# Mutating an antibody Fv against UreE

Our target was the urease accessory protein UreE from a Gammaproteobacteria bacterium.

Target sequence: MRFDCFKKATDHEFSGNDDEIALPYDERKRSRGKGISEKGASVAWFLDRGEYLLGGDILVSTTDDFFSVKALPEPVSRVTATDNFALTRIAYHLGNRHVALEVREDELLYQPDYVLDQMVIGLGGFVDETVTPFQPEEGAYHAHSKH

Starting heavy (HC) and light (LC) chains, each numbered sequentially: VH: QVQLVQSGAEVKKPGASVKVSCKASGYDDDVYLTSWVRQAPGQGLEWMGVINFVNNKKYAQKLQGRVTMTTDTSTSTAYMELRSLRSDDTAVYYCARRTPKRRIVWGQGTTVTVSS VL: DIQMTQSPSSLSASVGDRVTITCRASEDIDDILSWYQQKPGKAPKLLIYAASFLNTGVPSRFSGSGSGTDFTLTISSLQPEDFATYYCQQYRKLKTFGQGTKLEIK

Backbone model:
Amino acid sequence: MRFDCFKKATDHEFSGNDDEIALPYDERKRSRGKGISEKGASVAWFLDRGEYLLGGDILVSTTDDFFSVKALPEPVSRVTATDNFALTRIAYHLGNRHVALEVREDELLYQPDYVLDQMVIGLGGFVDETVTPFQPEEGAYHAHSKH
Amino acid sequence: QVQLVQSGAEVKKPGASVKVSCKASGYDDDVYLTSWVRQAPGQGLEWMGVINFVNNKKYAQKLQGRVTMTTDTSTSTAYMELRSLRSDDTAVYYCARRTPKRRIVWGQGTTVTVSS
Amino acid sequence: DIQMTQSPSSLSASVGDRVTITCRASEDIDDILSWYQQKPGKAPKLLIYAASFLNTGVPSRFSGSGSGTDFTLTISSLQPEDFATYYCQQYRKLKTFGQGTKLEIK
């Protein structure tokens, strides 16, 4: 069964009967897309230009069906450093390369990339690989597309 | 294919120091991380620390102050020095290297015996 | 200081058996866990990283599962070469090995 969603719900509280759609970052960053829900529904979304999906967002279909968006865990490179100053310098260089980067208190995440891993190690960082929900830092220019 | 060759077995007295080397063979321009792990006789594995290609380091908390790791990239050799040796430092010491391609290679191990 | 506790400490099994080894972390480590195999006199061998991802060249009979604090290594059909000691290792904060699980032939 296909469901078309043109907006996010604003006041809907998730319930155990609500369906879920788990999406990786590359799908969530699109204002338009489609996927298969946990219960097997075909879900398509058509949001306003510049809108995108975060984990925890709720899509509402034209028939008032609700789908909770979940950030699907995905492979990432995980960066740590000897201290926050070193980590800050690494974040600066990754940002200068326009890397989609998730910034956390004591680590940085990015989508696996051999060349970036080499750069990070050469800057004195430590890199390993894990699987986790991934939501990179929003650009300053993108923040204005939401209420 | 990279191989790691470690320095030979050592016998030391309590209070002395030991410096174990770990030399990589093969030509490779990739950057790398070197970890050190030890294993006392009949015991499990114990992580000691990691050193980055440009000499940045993290040590296991219990070894802070007694361990120094260094690297010489011109010879592709990493070093681990453990000072103020005690009898419970008797172990096989392993190095392991990891590159951005996620491969891990182990050295053959170096037996260090600390006896009075 | 993240402590890793393995269970059981040892077990005996026959070729063809399904074997399960567990590992518990003292705090949430997400999926940031590896499994290693070690045979006597040899360096450890990485089997699994990120809790469930097989390292290159590792047979598909090995699998890992879990997240947060509880993790499992499963060998679906034991082979003669699988008799070894198995270690989990968290790499969330520094690194810490579990105490090991010795798998013996019976």

Every structure and binding effect here was computed rather than measured.

## HC N56L and LC Y91Q

With HC N56L and LC Y91Q introduced, the predicted verdict for binding was severe impairment. In the starting design, HC Asn56 hydrogen-bonded to the backbone of target Gly124, and LC Tyr91 to that of target Glu129. The candidate had no reliable pose, so I could only suspect that those bonds mattered.

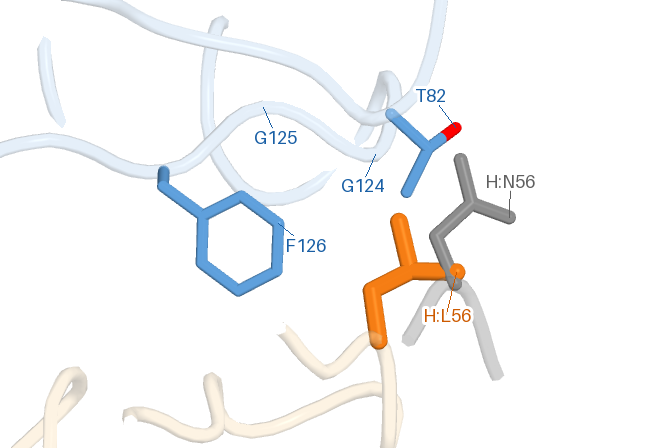
HC N56L beside target Gly124 and Phe126, with the old side chain gray, the new one orange and target residues blue. In every panel, a dashed line is a polar contact in that particular model; a bond that most other predictions lack is treated as absent in the text.

## HC D30S and HC V50L

The computed binding verdict on HC D30S with HC V50L: much worsened. HC Asp30 had hydrogen-bonded to target Gln118, while HC Val50 rested against target Phe126. Serine may have been too short or leucine too bulky, but no trustworthy structure emerged to tell us.

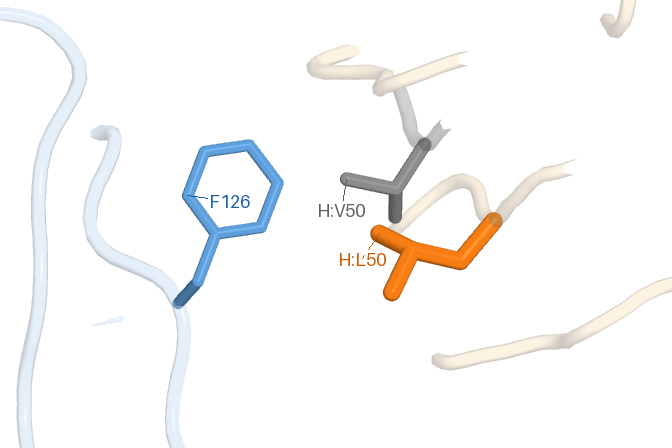
HC V50L beside target Phe126.

## HC Y32L and HC N56L

I'd call HC Y32L with HC N56L a heavy loser for predicted binding. HC Tyr32 had only grazed target Ile121, whereas leucine at HC 56 removed an amide that bonded to the target's backbone. That made HC 56 my suspect, though the candidate's placement was uncertain.

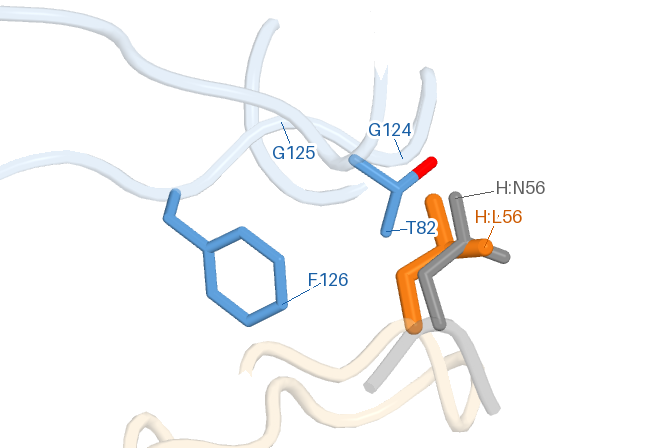
HC N56L near target Thr82, Gly124, Gly125 and Phe126.

## HC N52E and LC Y49V

Once HC N52E and LC Y49V were considered, binding was expected to fall far below the running best. HC Asn52 had bonded to the backbone of target Ile121 and Gly125, and LC Tyr49 had leaned on target Glu129. Glutamate lacks asparagine's hydrogen-bond donor, a possible explanation that I had no dependable pose to check.

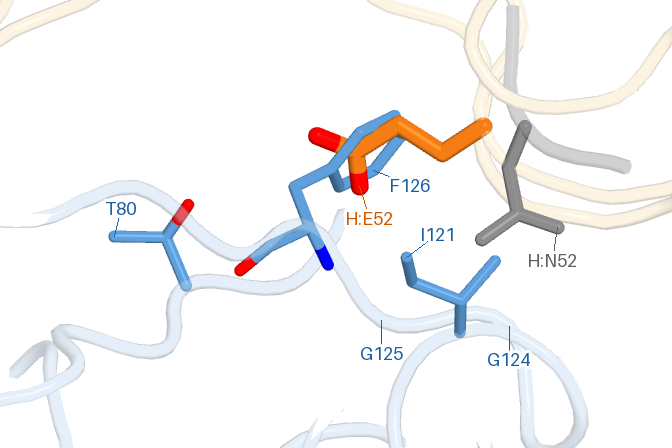
HC N52E, overlaid on the earlier pose, near target Ile121, Gly125 and Phe126.

## HC P100D and LC F53K

When HC P100D and LC F53K went in, the forecast for binding was major impairment. HC Pro100 had nestled against the target helix at Tyr114, Asp117, Gln118 and Ile121, and LC Phe53 against target Pro75 and Val131. Charges probably suited these packing sites poorly, although the complex could not be modelled with confidence.

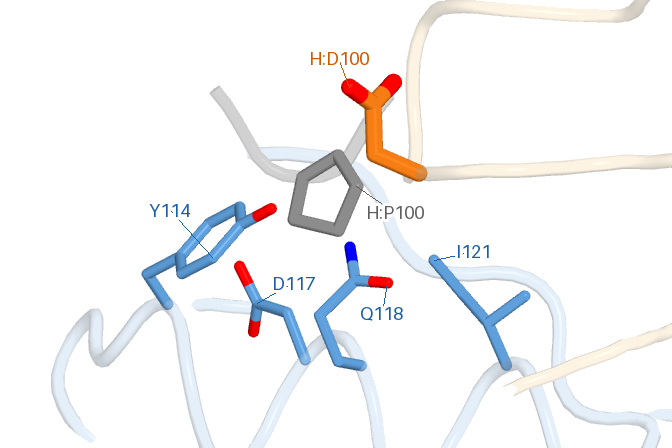
HC P100D beside target Tyr114, Asp117, Gln118 and Ile121.

## HC L33R and LC Y91Q

The predicted binding verdict for HC L33R with LC Y91Q: sharply worsened. HC Leu33 had touched target Ile121 and Phe126, greasy company for an arginine, and glutamine removed the LC ring that lay against target Asp128. No convincing pose emerged, and either mutation could have been responsible.

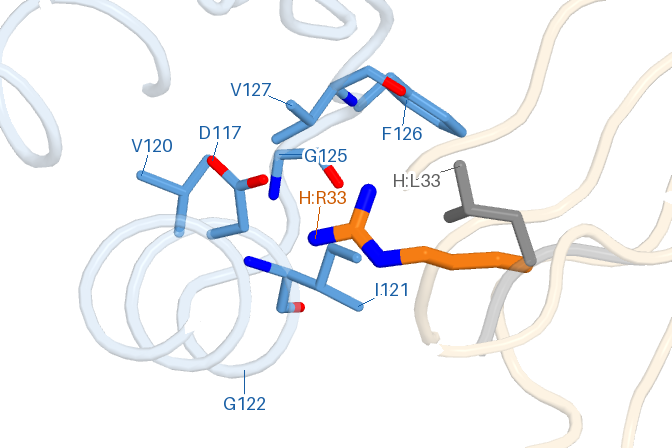
HC L33R, overlaid on the earlier pose, near target Ile121 and Phe126.

## HC R98K and HC I104L

I'd call HC R98K with HC I104L a winner for predicted binding. HC Arg98 had merely brushed target Val127, Asp128 and Glu129, but lysine hydrogen-bonded to the Val127 backbone. Neither residue at HC 104 kept steady contact with the target. Perhaps the smaller lysine placed its charge better, though I couldn't separate the two mutations. Both were carried forward into the running best.

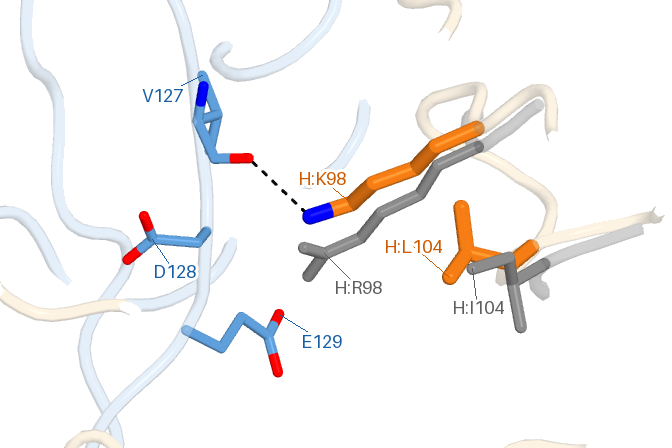
HC R98K and HC I104L with target Val127, Asp128 and Glu129.

## HC N56H and LC Y91H

With HC N56H and LC Y91H in place, binding was expected to drop steeply from the new running best. HC His56 still lay against target Thr82 and Phe126 but lost the bond to Gly124. LC His91 traded the bond to the target's Glu129 backbone for one to Asp128, which also gained a salt bridge from HC Lys98. Apparently the new contacts could not replace those bonds to the backbone.

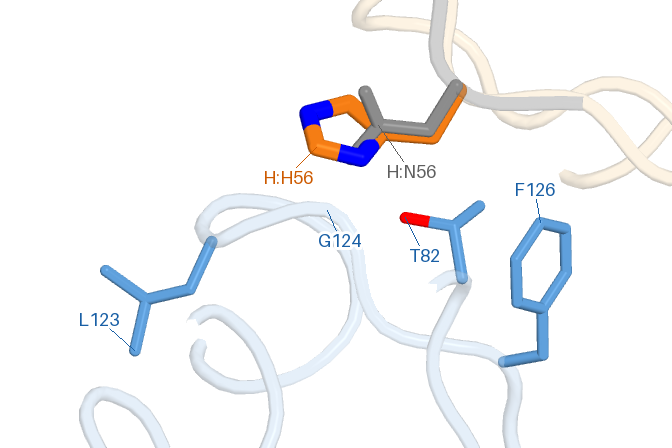
HC N56H beside target Thr82, Gly124 and Phe126.

## LC D31E and LC Y49R

With LC D31E and LC Y49R introduced, the modelled verdict for binding was essentially no change. LC 31 still only skimmed target Thr130 and Val131, while LC Arg49 replaced tyrosine's packing against target Glu129 with a salt bridge. That may have been an even trade, and neither mutation was kept.

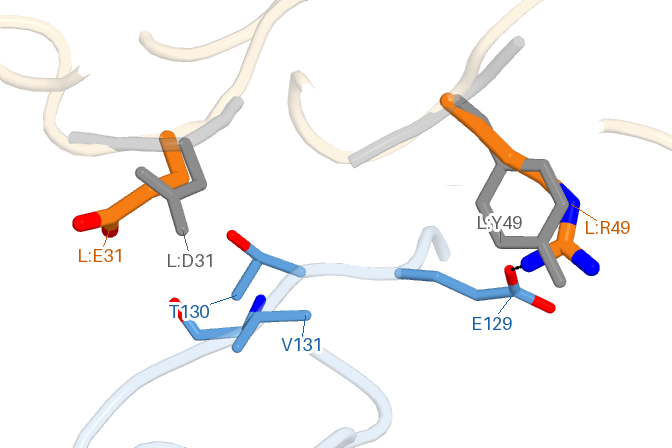
LC D31E and LC Y49R with target Glu129, Thr130 and Val131.

## HC Y32F and LC R92P

The computed binding verdict on HC Y32F with LC R92P: greatly worsened. HC 32 stayed in marginal contact with target Ile121. LC Pro92 escaped the like charge of target Arg78 but gave up a salt bridge to target Glu107, and the neighbouring LC Tyr91 backbone lost its bond to Arg78. Proline's rigidity may have distorted the loop.

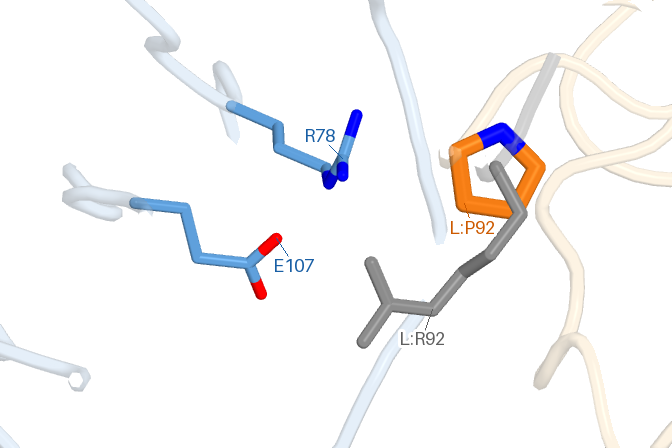
LC R92P with target Arg78 and Glu107.

## HC I51A and HC K57L

I'd call HC I51A with HC K57L a loser for predicted binding, by a wide margin. Both original residues had only glancing contact with target Phe126, as HC Lys57 did with target Thr82, and the candidate found no reliable pose. The contacts did not explain this one.

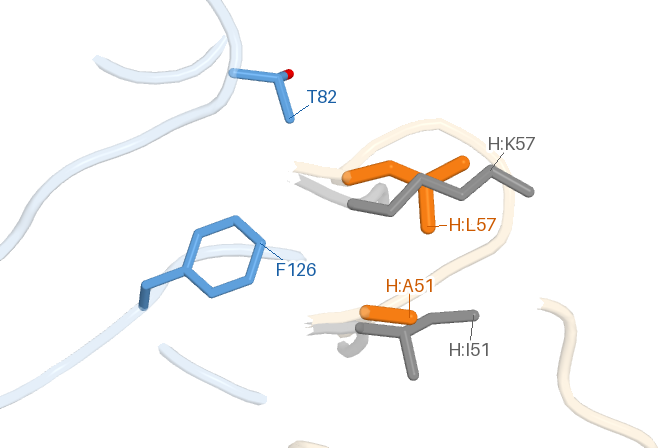
HC I51A and HC K57L, overlaid on the earlier pose, near target Thr82 and Phe126.

## HC V50A and LC R92Y

Once HC V50A and LC R92Y were considered, binding was expected to decrease greatly relative to the running best. HC Ala50 scarcely reached target Phe126, LC Tyr92 lacked the salt bridge to target Glu107, and HC Phe53 came away from target Gly122. Both replacements of LC Arg92 had sacrificed that bridge, suggesting that it mattered.

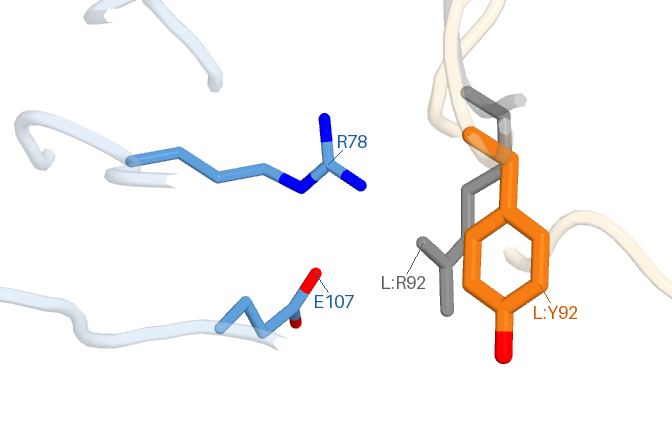
LC R92Y with target Arg78 and Glu107.

## HC N52K and HC N56S

When HC N52K and HC N56S went in, the predicted verdict for binding was heavy impairment. Both asparagines had bonded to the target backbone around Gly124. Long lysine and short serine plausibly missed that geometry, but the new arrangement remained uncertain.

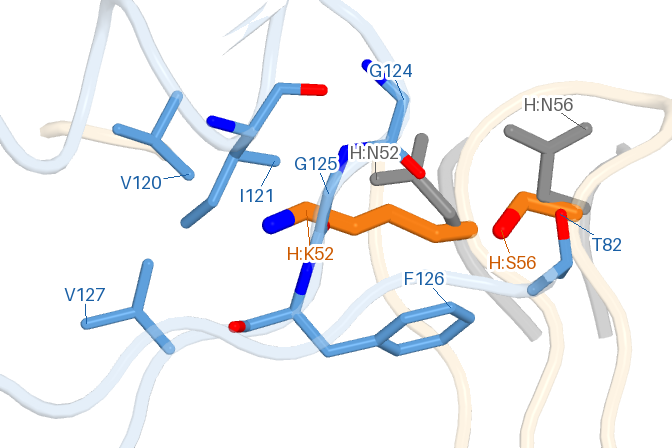
HC N52K and HC N56S, overlaid on the earlier pose, near target Ile121, Gly124, Gly125 and Phe126.

## HC K57G and LC Y91R

The modelled binding verdict for HC K57G with LC Y91R: far worse. LC Arg91 formed a salt bridge with target Asp128, as did HC Lys98, but tyrosine's bonds to target Arg78 and Glu129 vanished. Although HC Val54 gained contact with target Gly124, HC Asn52 lost its bonds to the target backbone and HC Phe53 left target Gly122. Glycine may have loosened that heavy-chain loop.

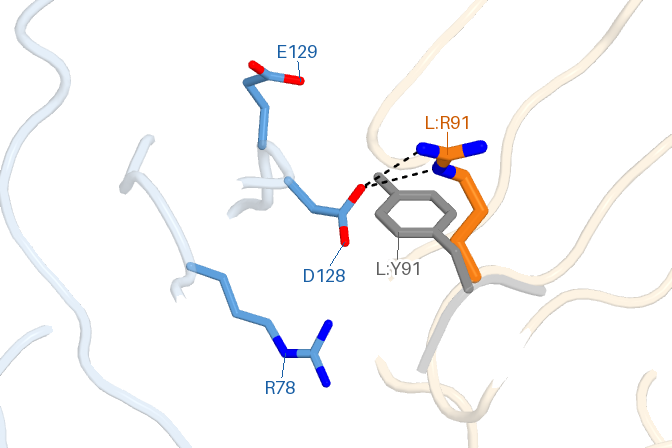
LC Y91R beside target Arg78, Asp128 and Glu129.

## LC D31Y and LC I32N

I'd call LC D31Y with LC I32N a winner for computed binding. Where LC Asp31 had hardly reached the target, tyrosine settled against its Pro73 and Val131. Where LC Ile32 had simply rested on target Arg78 and Thr130, asparagine hydrogen-bonded to both. LC Asp30 also gained a bond to target Thr132, and HC Lys98 a salt bridge to target Asp128, although LC Arg92 neared the like charge of target Arg104.

My reading was that a ring suited the nonpolar patch and an amide the polar one, though neither was tested alone. Both joined the running best.

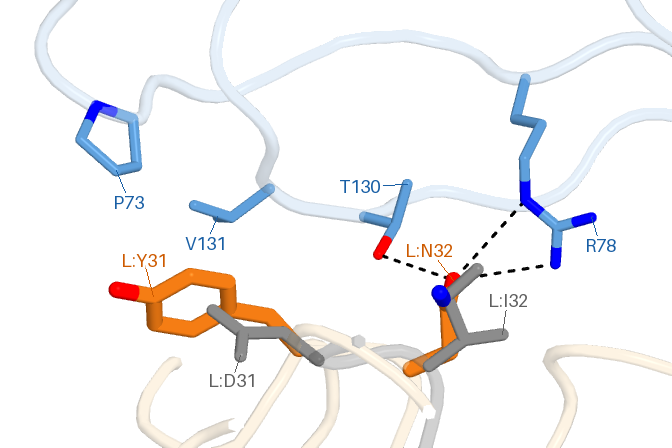
LC D31Y and LC I32N with target Pro73, Arg78, Thr130 and Val131.

## HC D29S and HC V31T

With HC D29S and HC V31T in place, binding was expected to stay about level with the running best. HC 29 lost a faint contact with target Gln118, while HC Thr31 bonded to that residue's backbone and kept valine's packing against target Ile121. HC Phe53 lost its contacts with target Ile121 and Gly122, and LC Arg92 no longer sat near target Arg104. Gains and losses seemingly cancelled, and the pair was dropped.

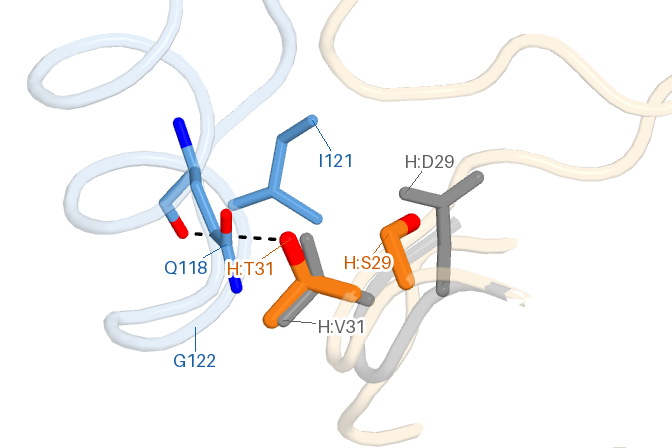
HC D29S and HC V31T near target Gln118, Ile121 and Gly122.

## HC R98K, HC I104L, LC D31Y and LC I32N together

The overall best design carried these four mutations. Its interface was confidently modelled, and its predicted binding was far better than at the start.

Final sequences: VH: QVQLVQSGAEVKKPGASVKVSCKASGYDDDVYLTSWVRQAPGQGLEWMGVINFVNNKKYAQKLQGRVTMTTDTSTSTAYMELRSLRSDDTAVYYCARKTPKRRLVWGQGTTVTVSS VL: DIQMTQSPSSLSASVGDRVTITCRASEDIDYNLSWYQQKPGKAPKLLIYAASFLNTGVPSRFSGSGSGTDFTLTISSLQPEDFATYYCQQYRKLKTFGQGTKLEIK

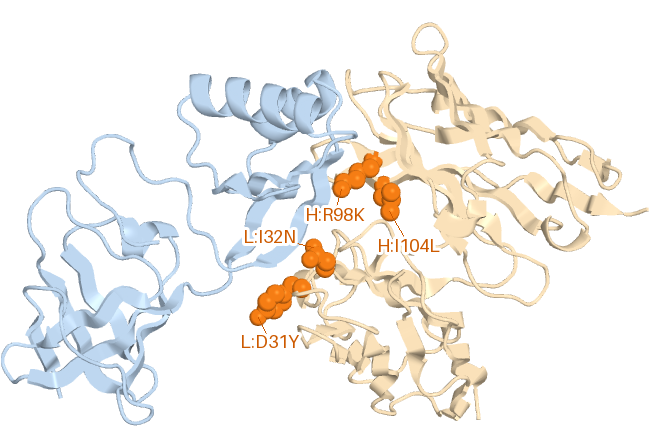
The whole final complex, with the target pale blue, the binder pale orange and the mutated side chains as orange spheres.

So what did UreE want from a binder? Because mutations came in pairs, my answer for each position is an inference. The predictions favored nonpolar side chains around target Ile121 and Phe126, notably HC Leu33, Val50 and Pro100, with HC Asn52 and Asn56 bonding to the nearby target backbone. Along the target strand from Val127 to Val131, they favored lysine at HC 98, an amide at LC 32, and aromatic rings at LC 31, 53 and 91, with tyrosine at the last bonding to the target backbone. They also favored keeping LC Arg92 opposite target Glu107.

They argued against putting charges on the nonpolar patches, resizing HC Val50, or trading bonds to the target's backbone for contacts with its Asp128.